Side-chain swaps in an antibody Fv against a MORN repeat variant

The target is a MORN repeat variant from Pseudomonadota: MQGKTRYANGQPVFRQEDELLTYYFKTGLKKAQGRSVAGVMQGEWLFWRETGELWQIGHFRDGVKHGDWLRLARDGSVEKRETFAEGKAVRGAAP

The starting Fv, with its heavy chain (HC) and light chain (LC) each numbered sequentially, is: VH: QVQLVQSGAEVKKPGASVKVSCKGSGYEEDIDPVHWVRQAPGQRLEWIGEINPFFKIPRYNQKFKGRVTLTVDISASTAYMELSSLRSEDTAVYYCARITESTYSIEIWGQGTLVTVSS VL: DVVMTQSPLSLPVTPGEPASISCRSSQSLLNSAGDSDLNWYLQKPGQSPQLLIYGASYRASGVPDRFSGSGSGTDFTLKISRVEAEDVGVYYCMQDYTRPLTFGQGTKVEIK

Predicted complex (target, then binder):
Amino acid sequence: MQGKTRYANGQPVFRQEDELLTYYFKTGLKKAQGRSVAGVMQGEWLFWRETGELWQIGHFRDGVKHGDWLRLARDGSVEKRETFAEGKAVRGAAP
Amino acid sequence: QVQLVQSGAEVKKPGASVKVSCKGSGYEEDIDPVHWVRQAPGQRLEWIGEINPFFKIPRYNQKFKGRVTLTVDISASTAYMELSSLRSEDTAVYYCARITESTYSIEIWGQGTLVTVSS
Amino acid sequence: DVVMTQSPLSLPVTPGEPASISCRSSQSLLNSAGDSDLNWYLQKPGQSPQLLIYGASYRASGVPDRFSGSGSGTDFTLKISRVEAEDVGVYYCMQDYTRPLTFGQGTKVEIK
């Protein structure tokens, strides 16, 4: 279920174009983007900070965190790497 | 330091609604759910539902059959749980809770909000 | 829904002695990564629940090493090697393998 379609200033909260779903900040900058099929997030998703730099690169499968997730510092360096299965971080996985 | 601060105790009559607030931080940056759990006197903890504050996508325990609504106000850094058509068996302490990245399990709990439903 | 069953429901203890609490789930909690999605909480009188153990056997930060969790799949155990007075309260297991999240009945630990 998706929430309101517009901020108070009239800016769209999100837009769906075919399978591509894009969320926006109130400023109009992209907040998150990835594939959504029948309202269900799939595959690679990109997330941005409100200042415009990339914040996270992650994956969903059937709407839950799946696969690799990368969190970036504001300078672009990697802060954290994790792998998920069915929405839970994988513990003890060998490289 | 992450804390969850909930609204105060409420006394309600059957058929009314209650809205419990849960003030926290970092909701605009958190893609993991805020959870709601209740505990009736002498009973086990019971999961009500969760809401992803980033996408604002809720998921509900079917036991509540459309009586519960979960929302988040990002600008106020506050999550809300509204329960309608209250019954005496809804008398309970209501908690909000969040996971941490160190455990990915529910670990941070609000102080609880007592809701009393009596005629 | 996954039914979580604890035993015993009441556990009077003598300080300094060990204690053991059992939790059984109605279906396997073993996830695809080989961990079991089973958590243990302590709710001390008048307080919110406190996470003790996650993933069946991992201690949460700040939890004393006298607490240990074990088990996999459907059968789980929380052990306290030497019970202290501050350990009184109600212990709950909880599964976060699937929705809805479900808790056991609780085990009330109290001093004899």

All structures and binding effects described here are computed by a model, and none is measured in the laboratory.

What happens with HC S105K, which puts lysine in place of a CDR-H3 serine that just grazes target K88? The mutant is a poorer predicted binder than the start, so serine stays. The model cannot place it reliably, but a larger side chain may fit badly here, especially a positive one beside a lysine.

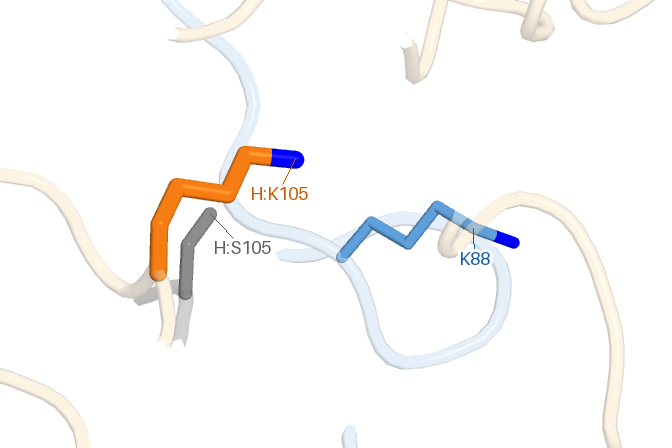
HC S105K near target K88, with the old side chain in gray, the new one in orange and the target in blue. These views use one predicted model apiece and draw its polar contacts as dashes; the text follows the consensus of the predictions, so the two can differ.

In CDR-H2, HC F54 rests against target K31, A32, F47 and W55. How does the smaller side chain of HC F54L fare? It is more likely to bind, by the model, and becomes the best design so far. Leucine retains only target K31 and F47, and HC E28 comes near the like-charged target E50, so the contacts do not explain the gain.

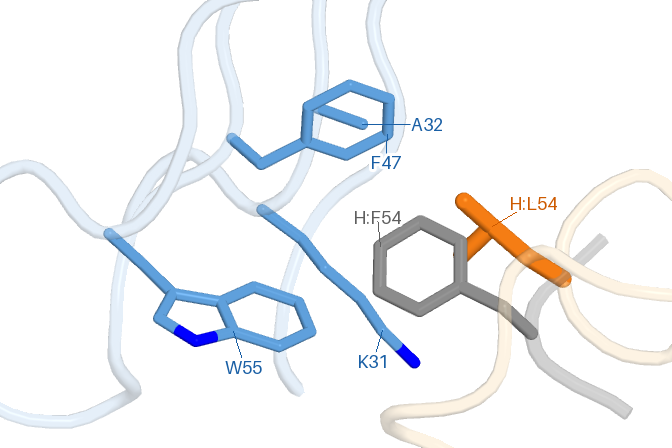
HC F54L with target K31, A32, F47 and W55.

Next door, HC F55 makes a backbone hydrogen bond to target Y23 and nestles among Y23, M41, W45, F47 and F60. What does HC F55M do? It gives a better predicted binder and is carried forward. Methionine keeps all these partners except F60, while HC I57 meets target M41 and HC R59 hydrogen-bonds to the backbone of target D62. A flexible hydrophobic chain may let the loop settle against this aromatic patch.

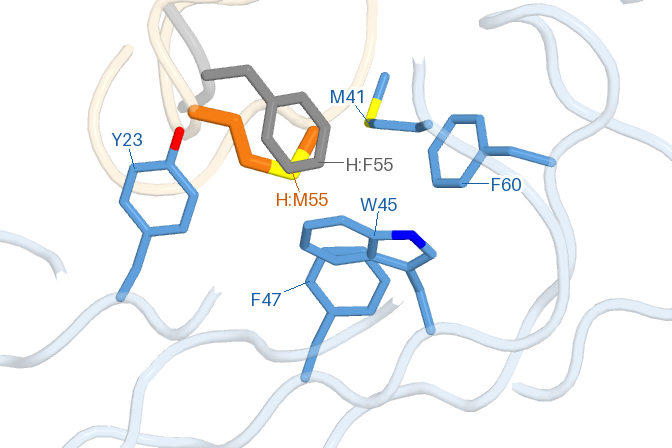
HC F55M among target Y23, M41, W45, F47 and F60.

HC E101 in CDR-H3 forms salt bridges with target R71 and K80. What if HC E101Y offers them an aromatic ring? The mutant is a far poorer predicted binder than the best design so far and is dropped. No dependable structure emerges, but neutral tyrosine cannot form salt bridges, and their loss is the likely cause.

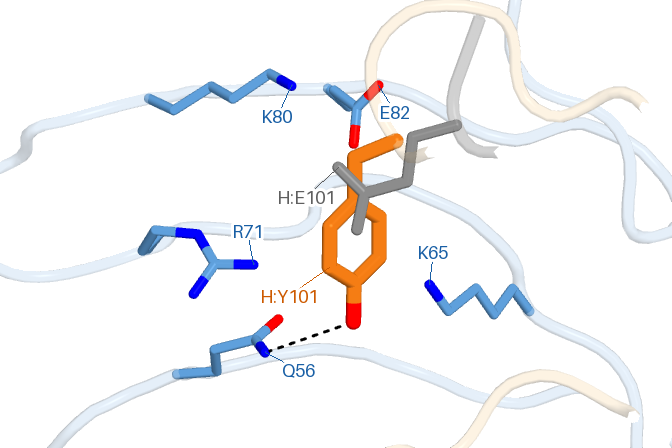
HC E101Y with target Q56, K65, R71, K80 and E82.

And HC D32Q, where a CDR-H1 aspartate pairs its charge with target K65? By the model, this mutant is much less likely to bind, and aspartate remains. Its placement on the target is uncertain. Glutamine is still polar, so the result suggests that the site needs the negative charge, the shorter reach, or both.

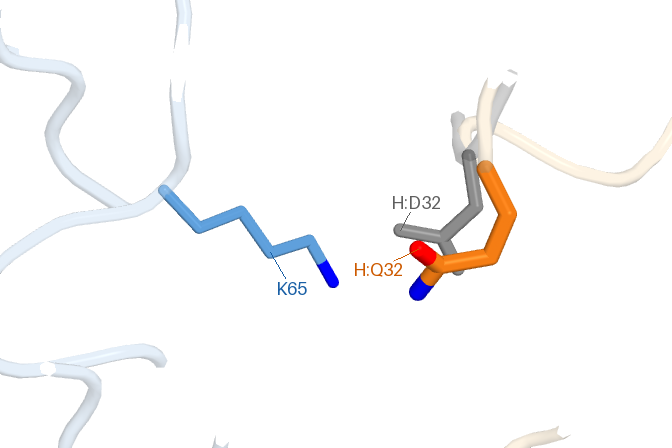
HC D32Q beside target K65.

In CDR-L1, LC D37 lies against target K88. What comes of the large ring in LC D37W? A far poorer predicted binder results, and the swap is set aside. Tryptophan spreads over target A85, E86, G87 and K88, but LC S32 loses its hydrogen bonds to target E86. The bulk probably disturbs a polar fit that matters more than the added surface.

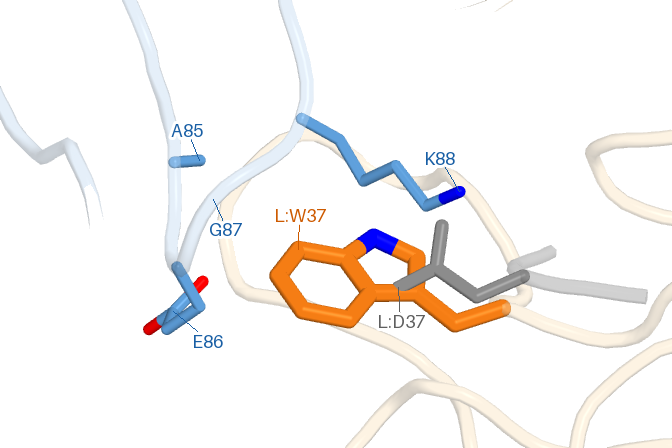
LC D37W with target A85, E86, G87 and K88.

In the best design so far, HC S105 hydrogen-bonds to target K88. How does HC S105I compare? The model finds it less likely to bind, so serine is kept. Isoleucine only brushes target R91. Although LC D37 and D96 gain polar contacts with target K88, HC Y104 loses its hydrogen bond to target E82, and CDR-H2 loses contacts with target F47 and D62. Together with the lysine mutant, this points to a site suited to a small polar residue.

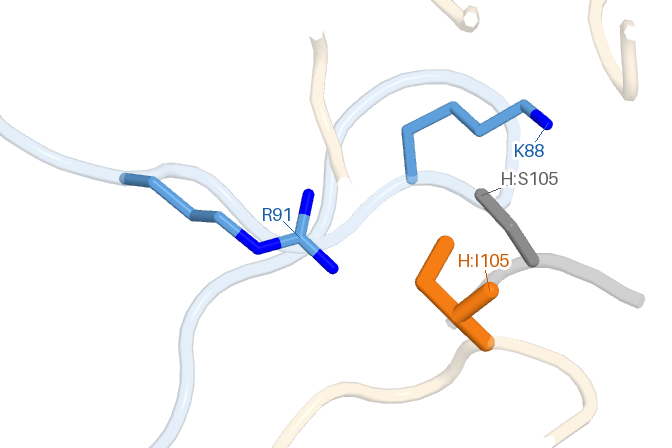
HC S105I with target K88 and R91.

HC E29 in CDR-H1 makes only glancing contact with target W55. Does HC E29L make a difference? It yields a much poorer predicted binder and is discarded. The antibody shifts on the target, leaving the new leucine just within reach of target K31, while HC L54 leaves K31 and takes over target Y23 from HC M55. Glutamate may help position the loops despite touching so little.

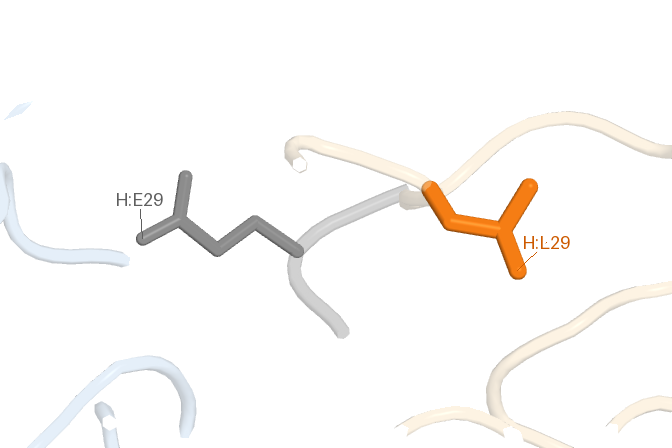
HC E29L, with the old binder laid onto the new pose and no target residue near enough to draw.

HC Y104 in CDR-H3 leans on target E82, F84 and A89, with a hydrogen bond to E82 and a backbone one to K88. What follows from changing its ring with HC Y104H? The mutant is less likely to bind, by the model, and tyrosine stays. Histidine preserves the hydrogen bonds and the contact with F84 and A89, but no longer lies snugly against E82. The larger ring probably fills the site better.

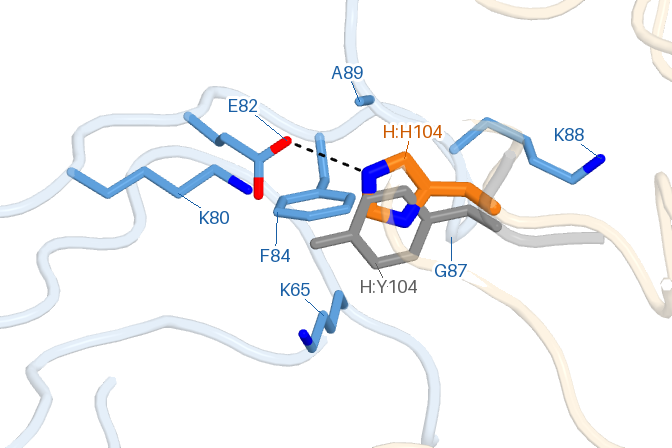
HC Y104H with nearby target residues, including E82, F84, K88 and A89.

HC L54, now beside a methionine, rests only on target K31. What happens if HC L54F restores the starting residue? This mutant is a better predicted binder and becomes the best design so far. Phenylalanine covers target K31, F47 and W55 and adds a backbone hydrogen bond to K31. HC M55 gives up its backbone bond to target Y23 but reaches A32. Since leucine is preferred beside HC F55 and phenylalanine beside HC M55, the positions appear coupled, perhaps because adjacent rings crowd each other.

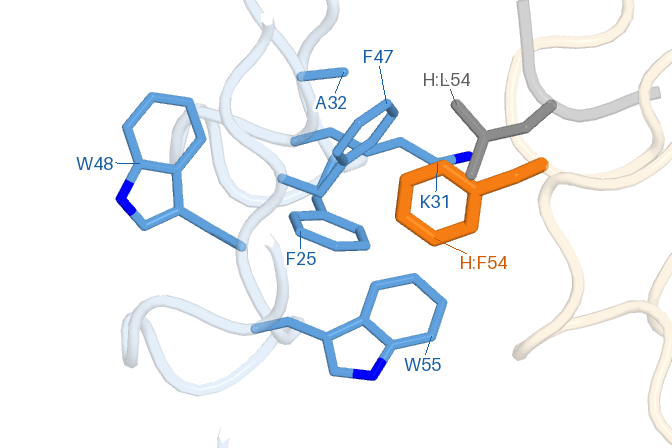
HC L54F with target F25, K31, A32, F47, W48 and W55.

The framework residue LC Y54 sits against target R91. What does removing its hydroxyl with LC Y54F do? Predicted binding is about the same, and the swap is not kept. Phenylalanine still meets R91, so the ring seems sufficient for this contact.

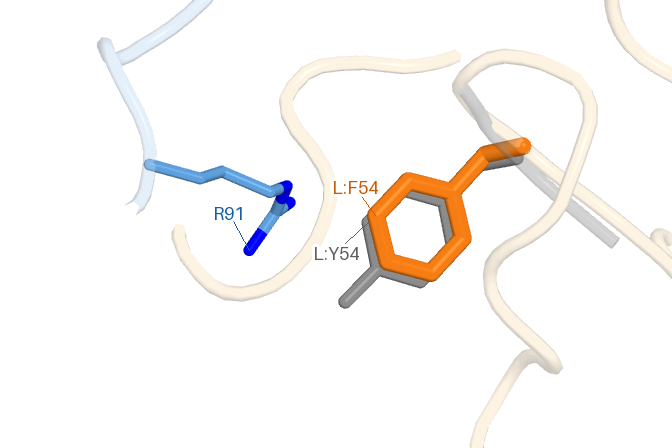
LC Y54F beside target R91.

LC D37 still touches target K88. How does LC D37N, which keeps the size and removes the charge, turn out? By the model it is more likely to bind, making it the best design so far. Asparagine stays against K88 and adds a hydrogen bond to the backbone of target E86. Its amide can donate a hydrogen bond where aspartate cannot, and without tryptophan's bulk, which plausibly explains the gain.

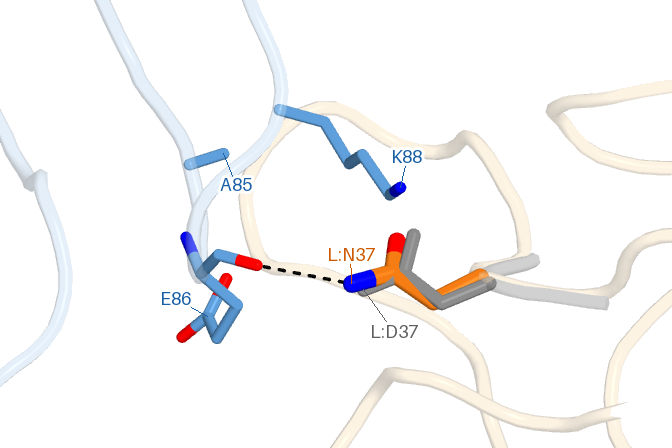
LC D37N with target A85, E86 and K88.

What about LC Y58F, at a CDR-L2 tyrosine that also flanks target R91? The mutant is about as likely to bind, by the model, so tyrosine remains. The contact with R91 persists, suggesting that this hydroxyl adds little too.

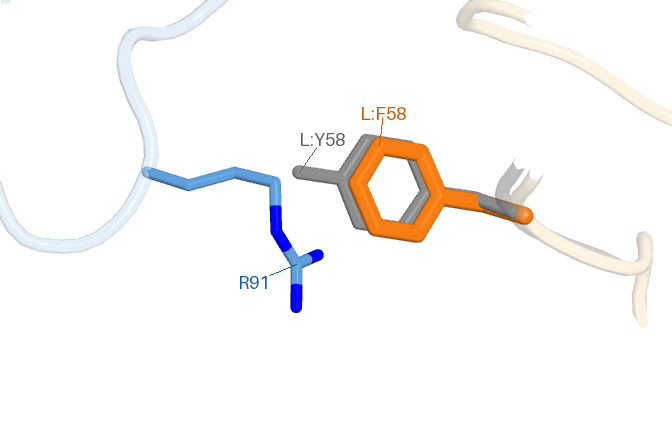
LC Y58F beside target R91.

HC S102 in CDR-H3 lightly skims target R91. What does the branched hydrophobic chain of HC S102I bring? It makes neither a clearly better nor a clearly poorer predicted binder, and serine is retained. Isoleucine finds no consistent partner on the target, so this side chain probably contributes little to the interface.

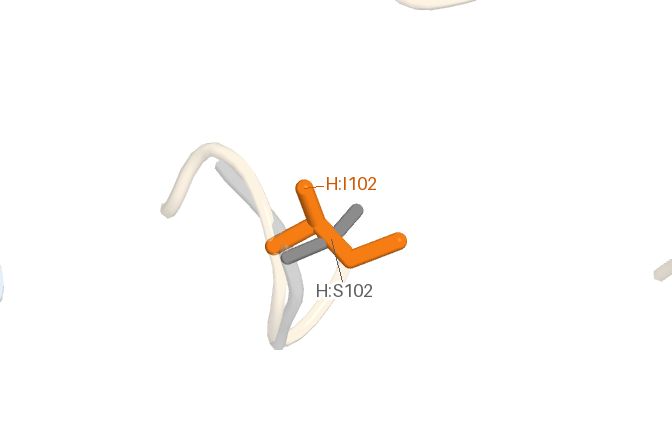
HC S102I, with no target residue close enough to be shown.

LC Y97 in CDR-L3 lies alongside target E86. What happens when LC Y97R puts a positive charge there? Predicted binding is essentially unchanged, and the swap is left out. Arginine touches E86 as tyrosine does but forms no salt bridge, which may be why the opposite charge brings no benefit.

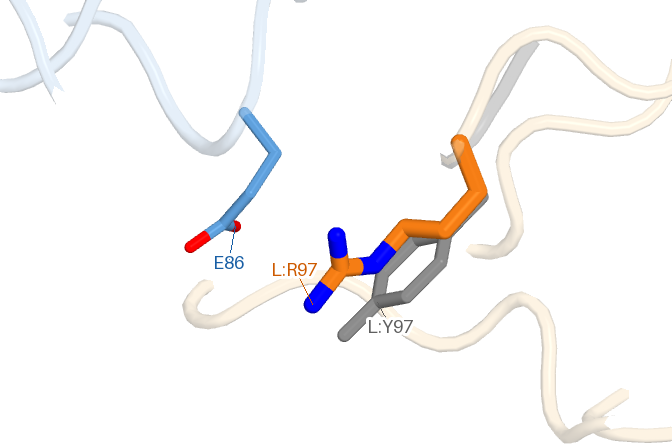
LC Y97R beside target E86.

The best design overall carries HC F55M/LC D37N and is a far better predicted binder than the start: VH: QVQLVQSGAEVKKPGASVKVSCKGSGYEEDIDPVHWVRQAPGQRLEWIGEINPFMKIPRYNQKFKGRVTLTVDISASTAYMELSSLRSEDTAVYYCARITESTYSIEIWGQGTLVTVSS VL: DVVMTQSPLSLPVTPGEPASISCRSSQSLLNSAGDSNLNWYLQKPGQSPQLLIYGASYRASGVPDRFSGSGSGTDFTLKISRVEAEDVGVYYCMQDYTRPLTFGQGTKVEIK

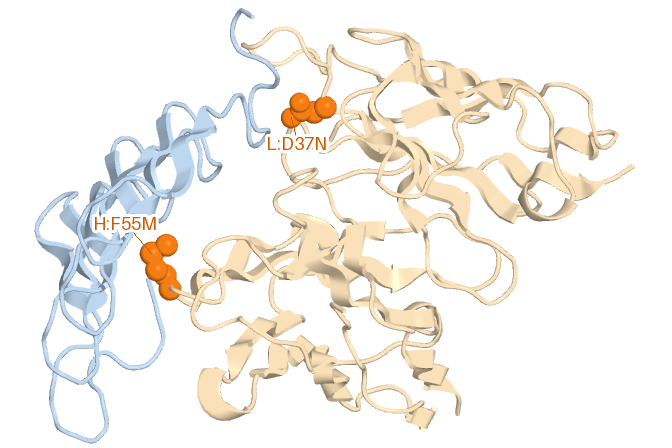
The final complex, with the target in pale blue, the binder in pale orange and the side chains that differ from the start as orange spheres.

Against this target, the predictions favor hydrophobic cover for the patch around Y23, M41, W45, F47 and W55, supplied by HC I31, F54 and M55. A ring at HC 54 beside a flexible methionine at HC 55 does best among the pairings tried, and these neighbors should be judged together. The model also favors acids at HC 32, facing target K65, and at HC 101, facing target R71 and K80. Along the target stretch from E82 to A89, it prefers tyrosine at HC 104, a small polar serine at HC 105 and a compact hydrogen-bond donor, asparagine, at LC 37.

There is more freedom near target R91, where tyrosine and phenylalanine serve about equally at LC 54 and LC 58, and HC 102 and LC 97 also tolerate the swaps tried. The predictions argue against neutralizing the salt-bridging HC acids, adding bulk at HC 105 or LC 37, shrinking the ring at HC 104, and assuming that a residue with little contact, such as HC E29, is free to change.